# Side-chain swaps in a nanobody against a 4Fe-4S Mo/W bis-MGD-type domain-containing protein

A leucine on a strand of the target lay at the centre of this site, met by both CDR2 and CDR3 of the starting nanobody. Nearby loops and a helix surrounded it with further hydrophobic residues and several glutamates. The target was a 4Fe-4S Mo/W bis-MGD-type domain-containing protein, or possibly one domain of it.

Target sequence: MTVYKFTCIICPLSCDIEVKVENGEIKEIKGYTCPRGKEWAIEEIKNPKRVVMSVIKVKNGNMPTVSVKTTKPIPKTKIPELMKLLAEIEVEAPIKVGQIILENPLGLDTKIVATREVERA

Starting nanobody: EVQLLESGGGLVQPGGSLRLSCAASGRGISLYNLAWFRQAPGKERELVSEIKYYGRTNYADSVKGRFTISRDNSKNTLYLQMNSLKPEDTAVYYCNAEYVIGTPGPNYWGQGTLVTVSS

Residues are numbered sequentially along each chain, without an antibody numbering scheme. The binder initially engaged the target through Leu31 in CDR1, Tyr53 and Tyr54 in CDR2, and Val100 and Ile101 in CDR3. Each step altered the parent sequence, meaning the best design so far, and was compared with it. All structures and binding outcomes were computed by a predictive model, and none was measured.

## Step 1. I101Y

Binder Ile101, which lay against target Ile89, Val91 and Leu102, became tyrosine. The variant was predicted to bind worse. It could not be placed reliably, perhaps because a large ring fitted this aliphatic patch poorly.

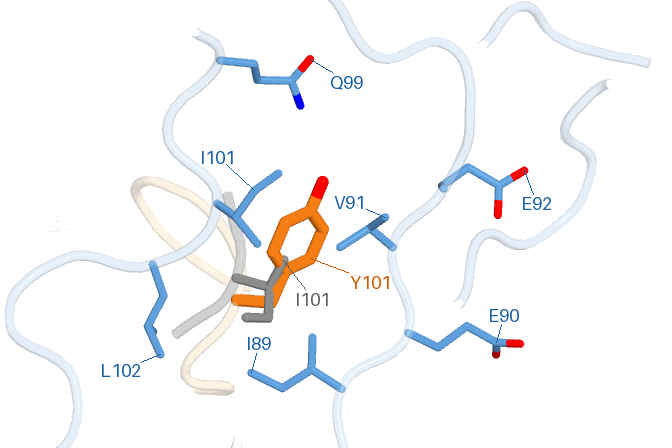
I101Y near target Ile89, Val91 and Leu102, with the old side chain gray, the new one orange and target residues blue. Here and below, any dashes link polar atoms that lie close in one sampled model; the description keeps to bonds found in a majority of the models.

## Step 2. L31F

Phenylalanine replaced binder Leu31, which touched target Ile89. The predicted effect was strongly positive, and the swap was kept. The ring spanned target Leu85 and Ile89, and seemed to reseat the other loops. Hydrogen bonds appeared from binder Tyr53 to the target Glu103 backbone, from binder Tyr54 to target Asn104, and between the backbones of binder Gly102 and target Ile101, while contacts with target Leu106 disappeared.

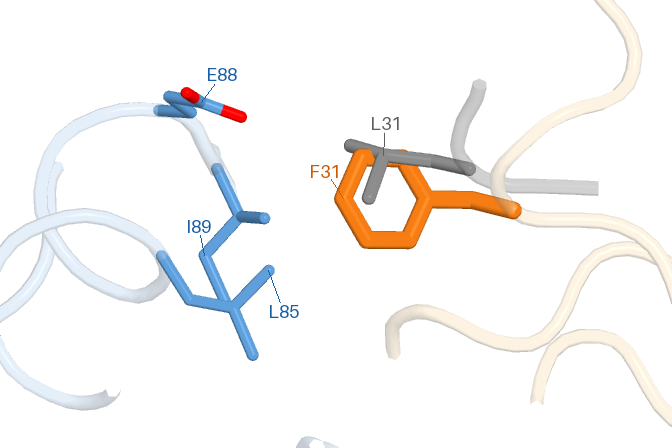
L31F beside target Leu85, Glu88 and Ile89.

## Step 3. G102V

Binder Gly102 in CDR3, whose backbone bonded to that of target Ile101, became valine. By the model, this variant was less likely to bind. Valine made no lasting contact, and binder Tyr54 lost its bond to target Asn104. Branching close to the main chain may have disturbed the backbone pairing.

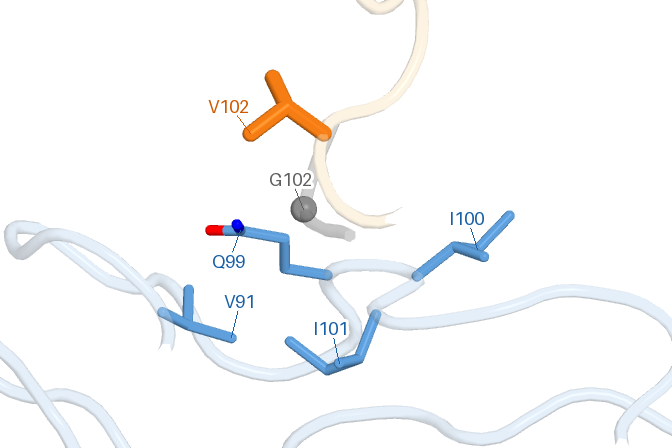
G102V near target Val91, Gln99 and Ile101.

## Step 4. Y53W

Binder Tyr53 rested on target Leu102 and Glu103 and hydrogen-bonded to the backbone of Glu103 and Asn104. With tryptophan in its place, the nanobody was predicted to bind much worse. The indole touched target Leu85, Leu102 and Pro105 without those bonds, suggesting that it was too bulky to sit as tyrosine had.

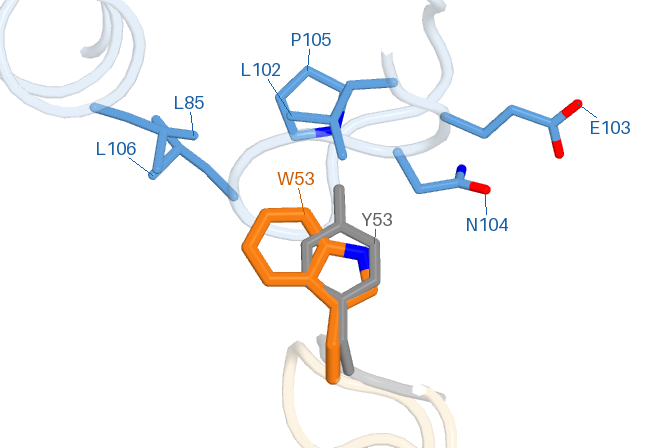
Y53W among target Leu85, Leu102 and Pro105.

## Step 5. Y53K

The same tyrosine, lying along target Leu102 to Asn104, was swapped for lysine. The predicted effect was strongly negative. No dependable binding arrangement emerged; a flexible, charged chain probably could not substitute for a flat ring against leucine.

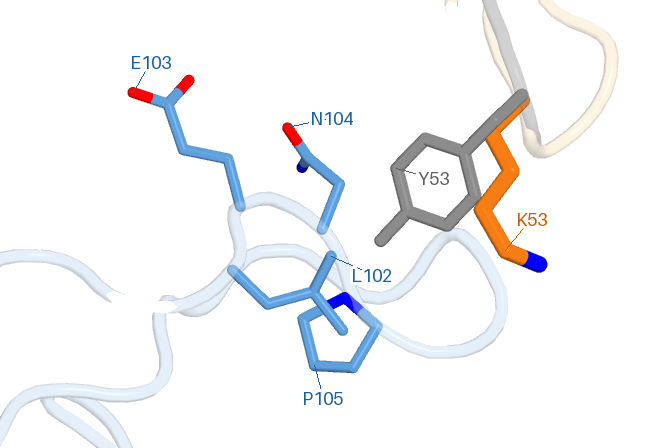
Y53K laid onto the parent pose, near target Leu102, Glu103 and Asn104.

## Step 6. S30K

Binder Ser30 in CDR1, which had no persistent target contact, became lysine. This design was predicted to bind better and became the parent sequence, now carrying S30K/L31F. Lys30 formed a salt bridge with target Glu88, which binder Phe31 also came to touch. Charge pairing beside the hydrophobic patch likely explained the gain.

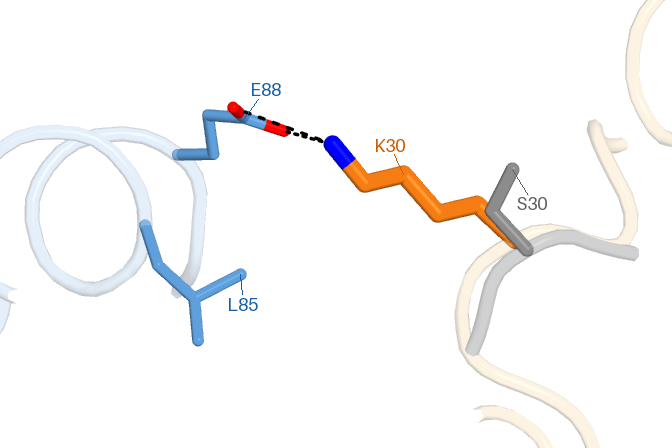
S30K beside target Leu85 and Glu88.

## Step 7. Y54F/V100F/I101V

Binder Tyr54, against target Asn104 and Gly107, and binder Val100, against target Leu102, both became phenylalanine. Binder Ile101, on target Ile89, Val91 and Leu102, became valine. The combination was far less likely to bind, by the model, and its placement was uncertain. Crowding at position 100 was plausible, but this step isolated no swap.

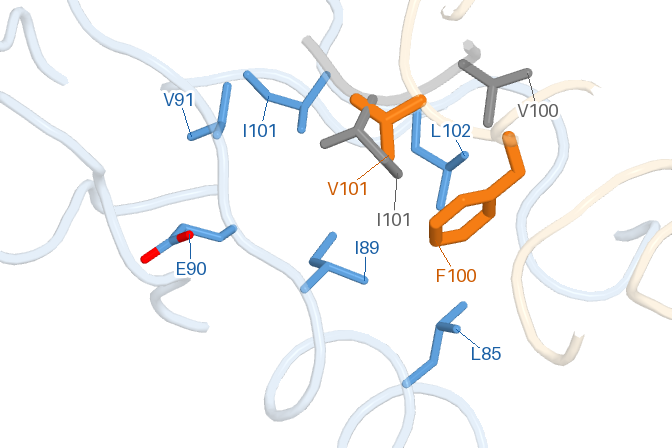
V100F and I101V near target Ile89, Val91 and Leu102.

## Step 8. I101V

Binder Ile101, touching target Ile89, Val91 and Leu102, was shortened to valine on its own. The predicted effect was neutral, and the parent sequence stayed. Valine touched only target Ile89, implying that the longer reach of isoleucine added little.

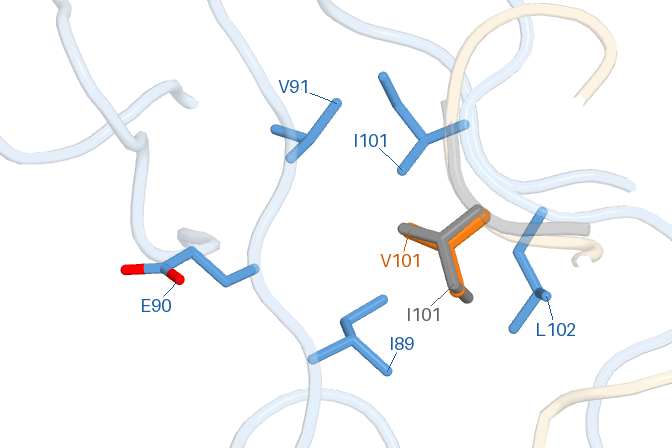
I101V facing target Ile89, Val91 and Leu102.

## Step 9. I101F

Phenylalanine next replaced binder Ile101 on the same aliphatic patch. The variant was predicted to bind far worse. Although the ring kept the contacts of isoleucine, binder Phe31 left target Ile89, binder Tyr53 no longer rested on target Glu103, and binder Gly102 lost its backbone bond. The extra bulk apparently displaced its neighbours.

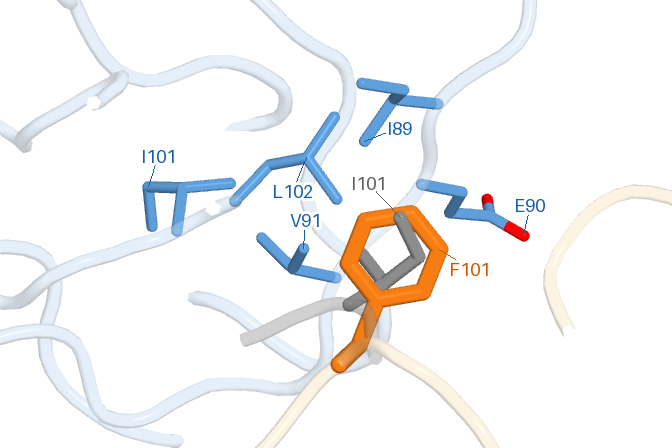
I101F against target Ile89, Val91 and Leu102.

## Step 10. F31V

Binder Phe31, which covered target Leu85, Glu88 and Ile89, became valine. By the model, binding was much less likely. The complex had no trustworthy pose, and valine was presumably too short to cover the end of the helix.

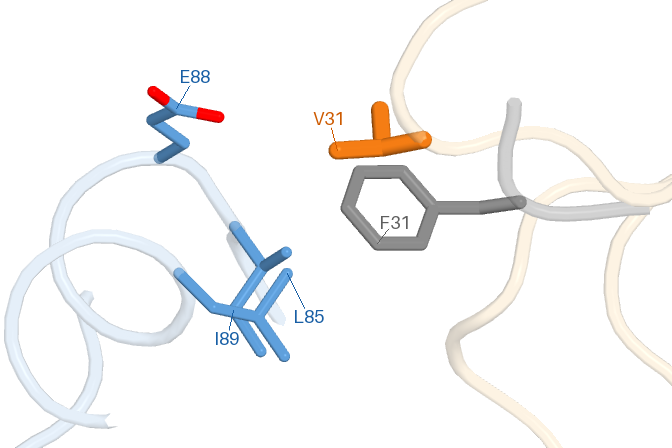
F31V near target Leu85, Glu88 and Ile89.

## Step 11. F31W/V100L/T103S

This step changed binder Phe31 (on target Leu85, Glu88 and Ile89), binder Val100 (on target Leu102) and binder Thr103 (grazing target Gln99 and Ile100). The predicted effect was negative. Trp31 added a hydrogen bond to target Glu88, Leu100 also reached target Leu85 and Ile89, and Ser103 had no stable partner. The nanobody shifted, however, bringing its Lys30 near the like-charged target Lys84 and drawing its Tyr53 off target Leu102 and Glu103. That movement, attributable to no single swap, may have outweighed the added contacts.

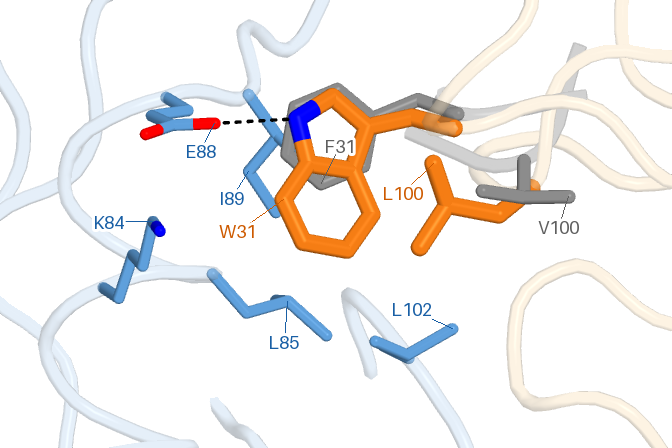
F31W and V100L near target Lys84, Glu88 and Leu102, with the old binder laid onto the new pose.

## Step 12. G102Y

Tyrosine replaced binder Gly102, the backbone partner of target Ile101. The nanobody was predicted to bind worse. The new residue touched target Glu92 and bonded to its backbone, but this seemingly did not compensate for losing the original pairing.

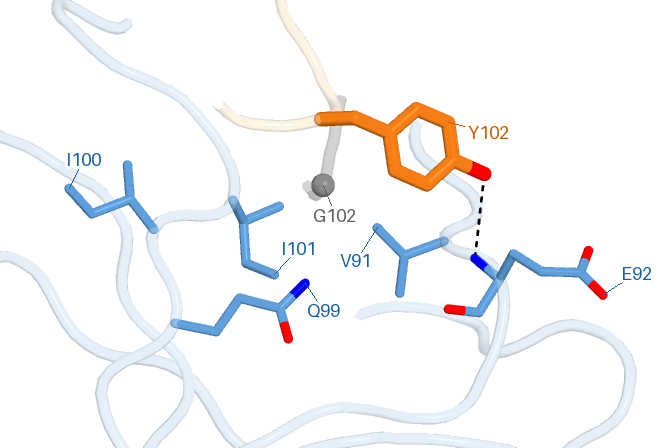
G102Y near target Glu92 and Ile101.

## Step 13. F31L

Binder Phe31, on target Leu85, Glu88 and Ile89, was returned to leucine. A large negative effect was predicted. Leucine only brushed those residues, CDR2 slipped back toward target Leu106, and the bonds to the backbone of target Ile101 and Glu103 vanished. This reversal of step 2 supported the idea that the ring positioned the other loops.

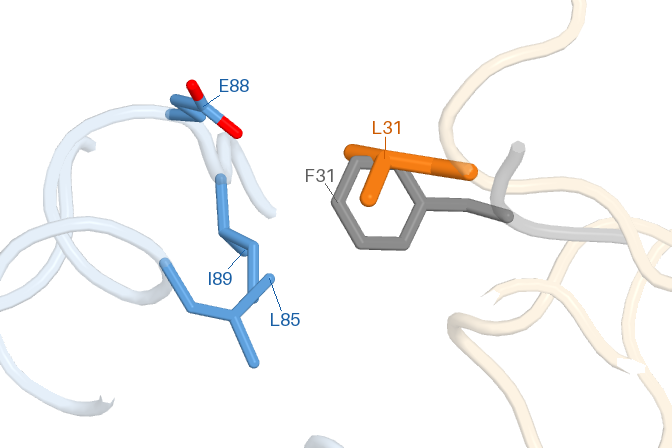
F31L beside target Leu85, Glu88 and Ile89.

## Step 14. Y53W

Tryptophan again replaced binder Tyr53 along target Leu102 to Asn104, now with binder Lys30 present. The variant was less likely to bind, by the model. The indole met target Leu85, Leu102 and Pro105 and this time kept the Glu103 backbone bond, which may explain the smaller penalty than in step 4. Binder Phe31 lost touch with target Glu88.

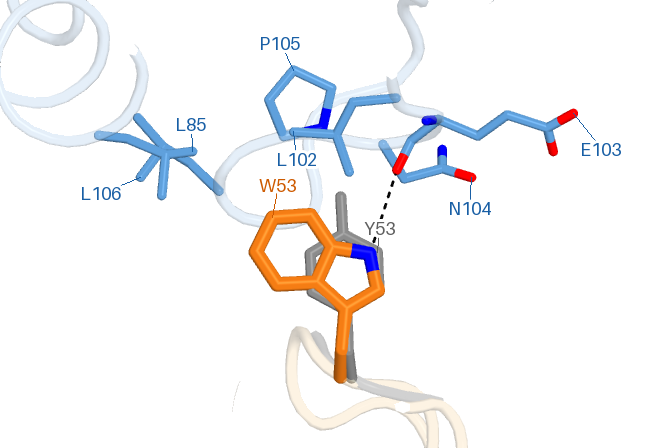
Y53W near target Leu85, Leu102, Glu103 and Pro105.

## Step 15. Y53F

Binder Tyr53, bonded to the backbone of target Glu103 and Asn104, became phenylalanine. The predicted effect was negative. The ring retained only its contact with target Leu102, while binder Tyr54 reached target Leu106. Since only a hydroxyl was removed, its hydrogen bonds probably mattered.

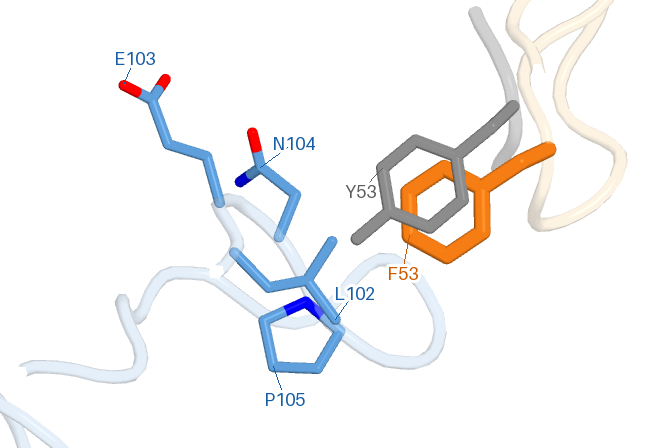
Y53F beside target Leu102, Glu103 and Asn104.

## Step 16. Y53H

Histidine took the place of binder Tyr53 along target Leu102 to Asn104. The variant was predicted to bind about as well as the parent sequence, which was retained. Histidine touched target Leu102 and bonded to the Glu103 backbone, so a compact polar ring appeared sufficient.

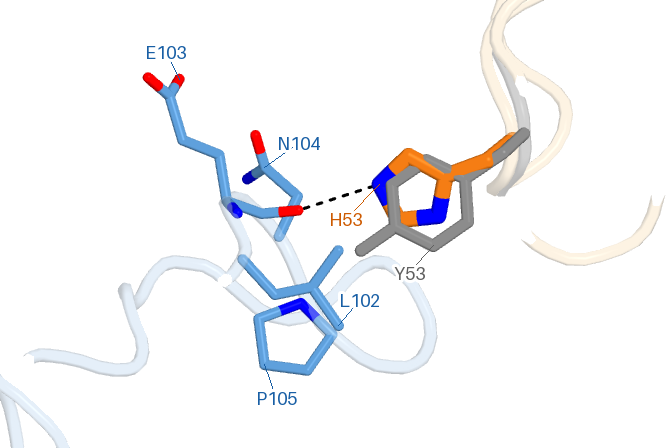
Y53H beside target Leu102 and Glu103.

## Step 17. F31I

Binder Phe31, over target Leu85, Glu88 and Ile89, was swapped for isoleucine. By the model, the result was far less likely to bind, and no reliable pose was found. Together with valine and leucine, this suggested that hydrophobicity without a broad ring was inadequate here.

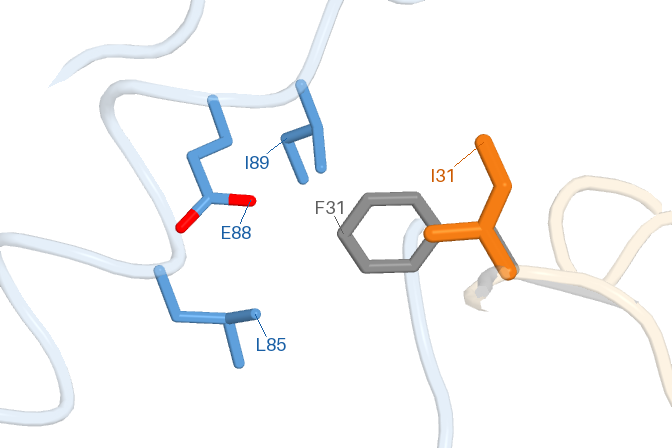
F31I laid onto the parent pose, near target Leu85, Glu88 and Ile89.

## Step 18. Y54F/I101V/G102Q

The swaps involved binder Tyr54 (on target Asn104 and Gly107), binder Ile101 (on target Ile89, Val91 and Leu102) and binder Gly102 (paired with target Ile101). The combination was predicted to bind better and was carried forward. Phe54 kept the same neighbours, and Val101 touched target Ile89. Gln102 preserved the backbone pairing while contacting target Val91 and bonding to the Glu92 backbone. That added reach was a plausible cause, given that I101V alone had been neutral, but G102Q was never separated from the other swaps.

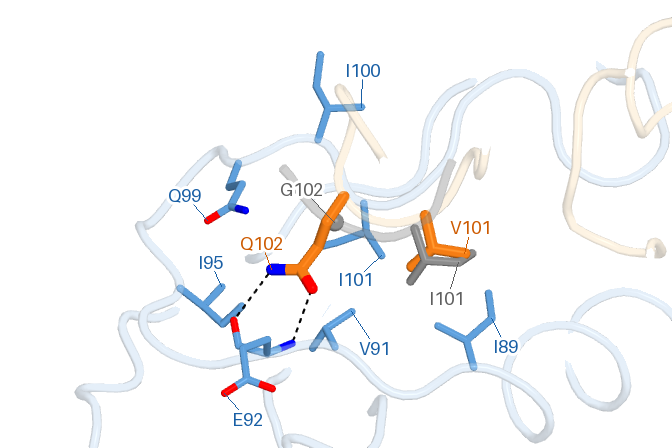
G102Q and I101V near target Ile89, Val91, Glu92 and Ile101.

## Step 19. Y53I

Binder Tyr53, still resting on target Leu102 and bonded to the adjoining backbone, became isoleucine. The predicted effect was strongly negative. The nanobody could not be positioned with confidence, probably because isoleucine offered neither a ring nor a polar group.

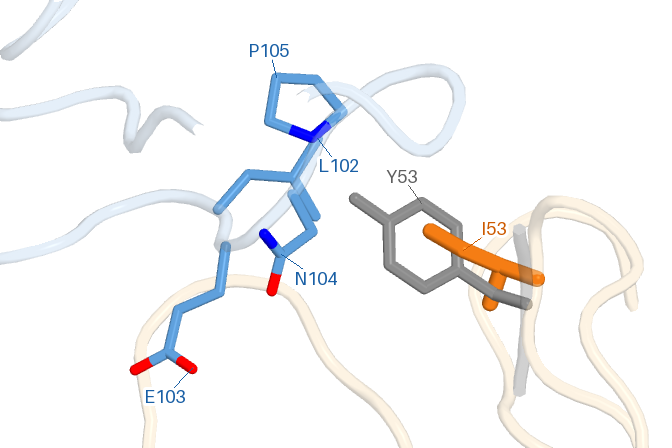
Y53I near target Leu102, Glu103 and Asn104.

## The resulting design and what the target favored

The best design came from step 18. It carried S30K/L31F/Y54F/I101V/G102Q, had a confidently modelled interface and was predicted to bind far better than the starting nanobody.

Final sequence: EVQLLESGGGLVQPGGSLRLSCAASGRGIKFYNLAWFRQAPGKERELVSEIKYFGRTNYADSVKGRFTISRDNSKNTLYLQMNSLKPEDTAVYYCNAEYVVQTPGPNYWGQGTLVTVSS

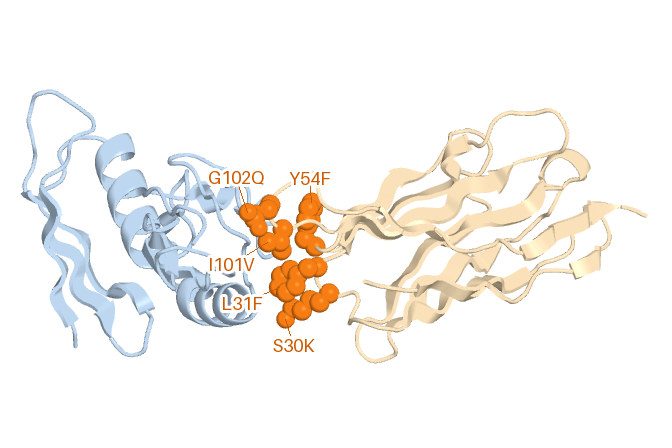
The final complex, with the target pale blue, the binder pale orange and the side chains that differ from the start as orange spheres.

In CDR1, the predictions favored phenylalanine at binder position 31, covering target Leu85, Glu88 and Ile89, with lysine at 30 to pair with Glu88. In CDR2, position 53 called for a ring able to lie on target Leu102 and bond to the nearby backbone, either tyrosine or histidine. Position 54 accommodated tyrosine or, in the final combination, phenylalanine.

In CDR3, the predictions favored compact aliphatic residues: valine at 100, although alternatives were tried only in combinations, and isoleucine or valine at 101. Position 102 did best when its backbone stayed paired with target Ile101, as with glycine or the final glutamine.

The predictions argued against aliphatic residues at 31, large rings at 101, valine or tyrosine at 102, and oversized, nonpolar or non-aromatic side chains at 53. Added contacts tended not to help when they came at the expense of hydrogen bonds to the target backbone.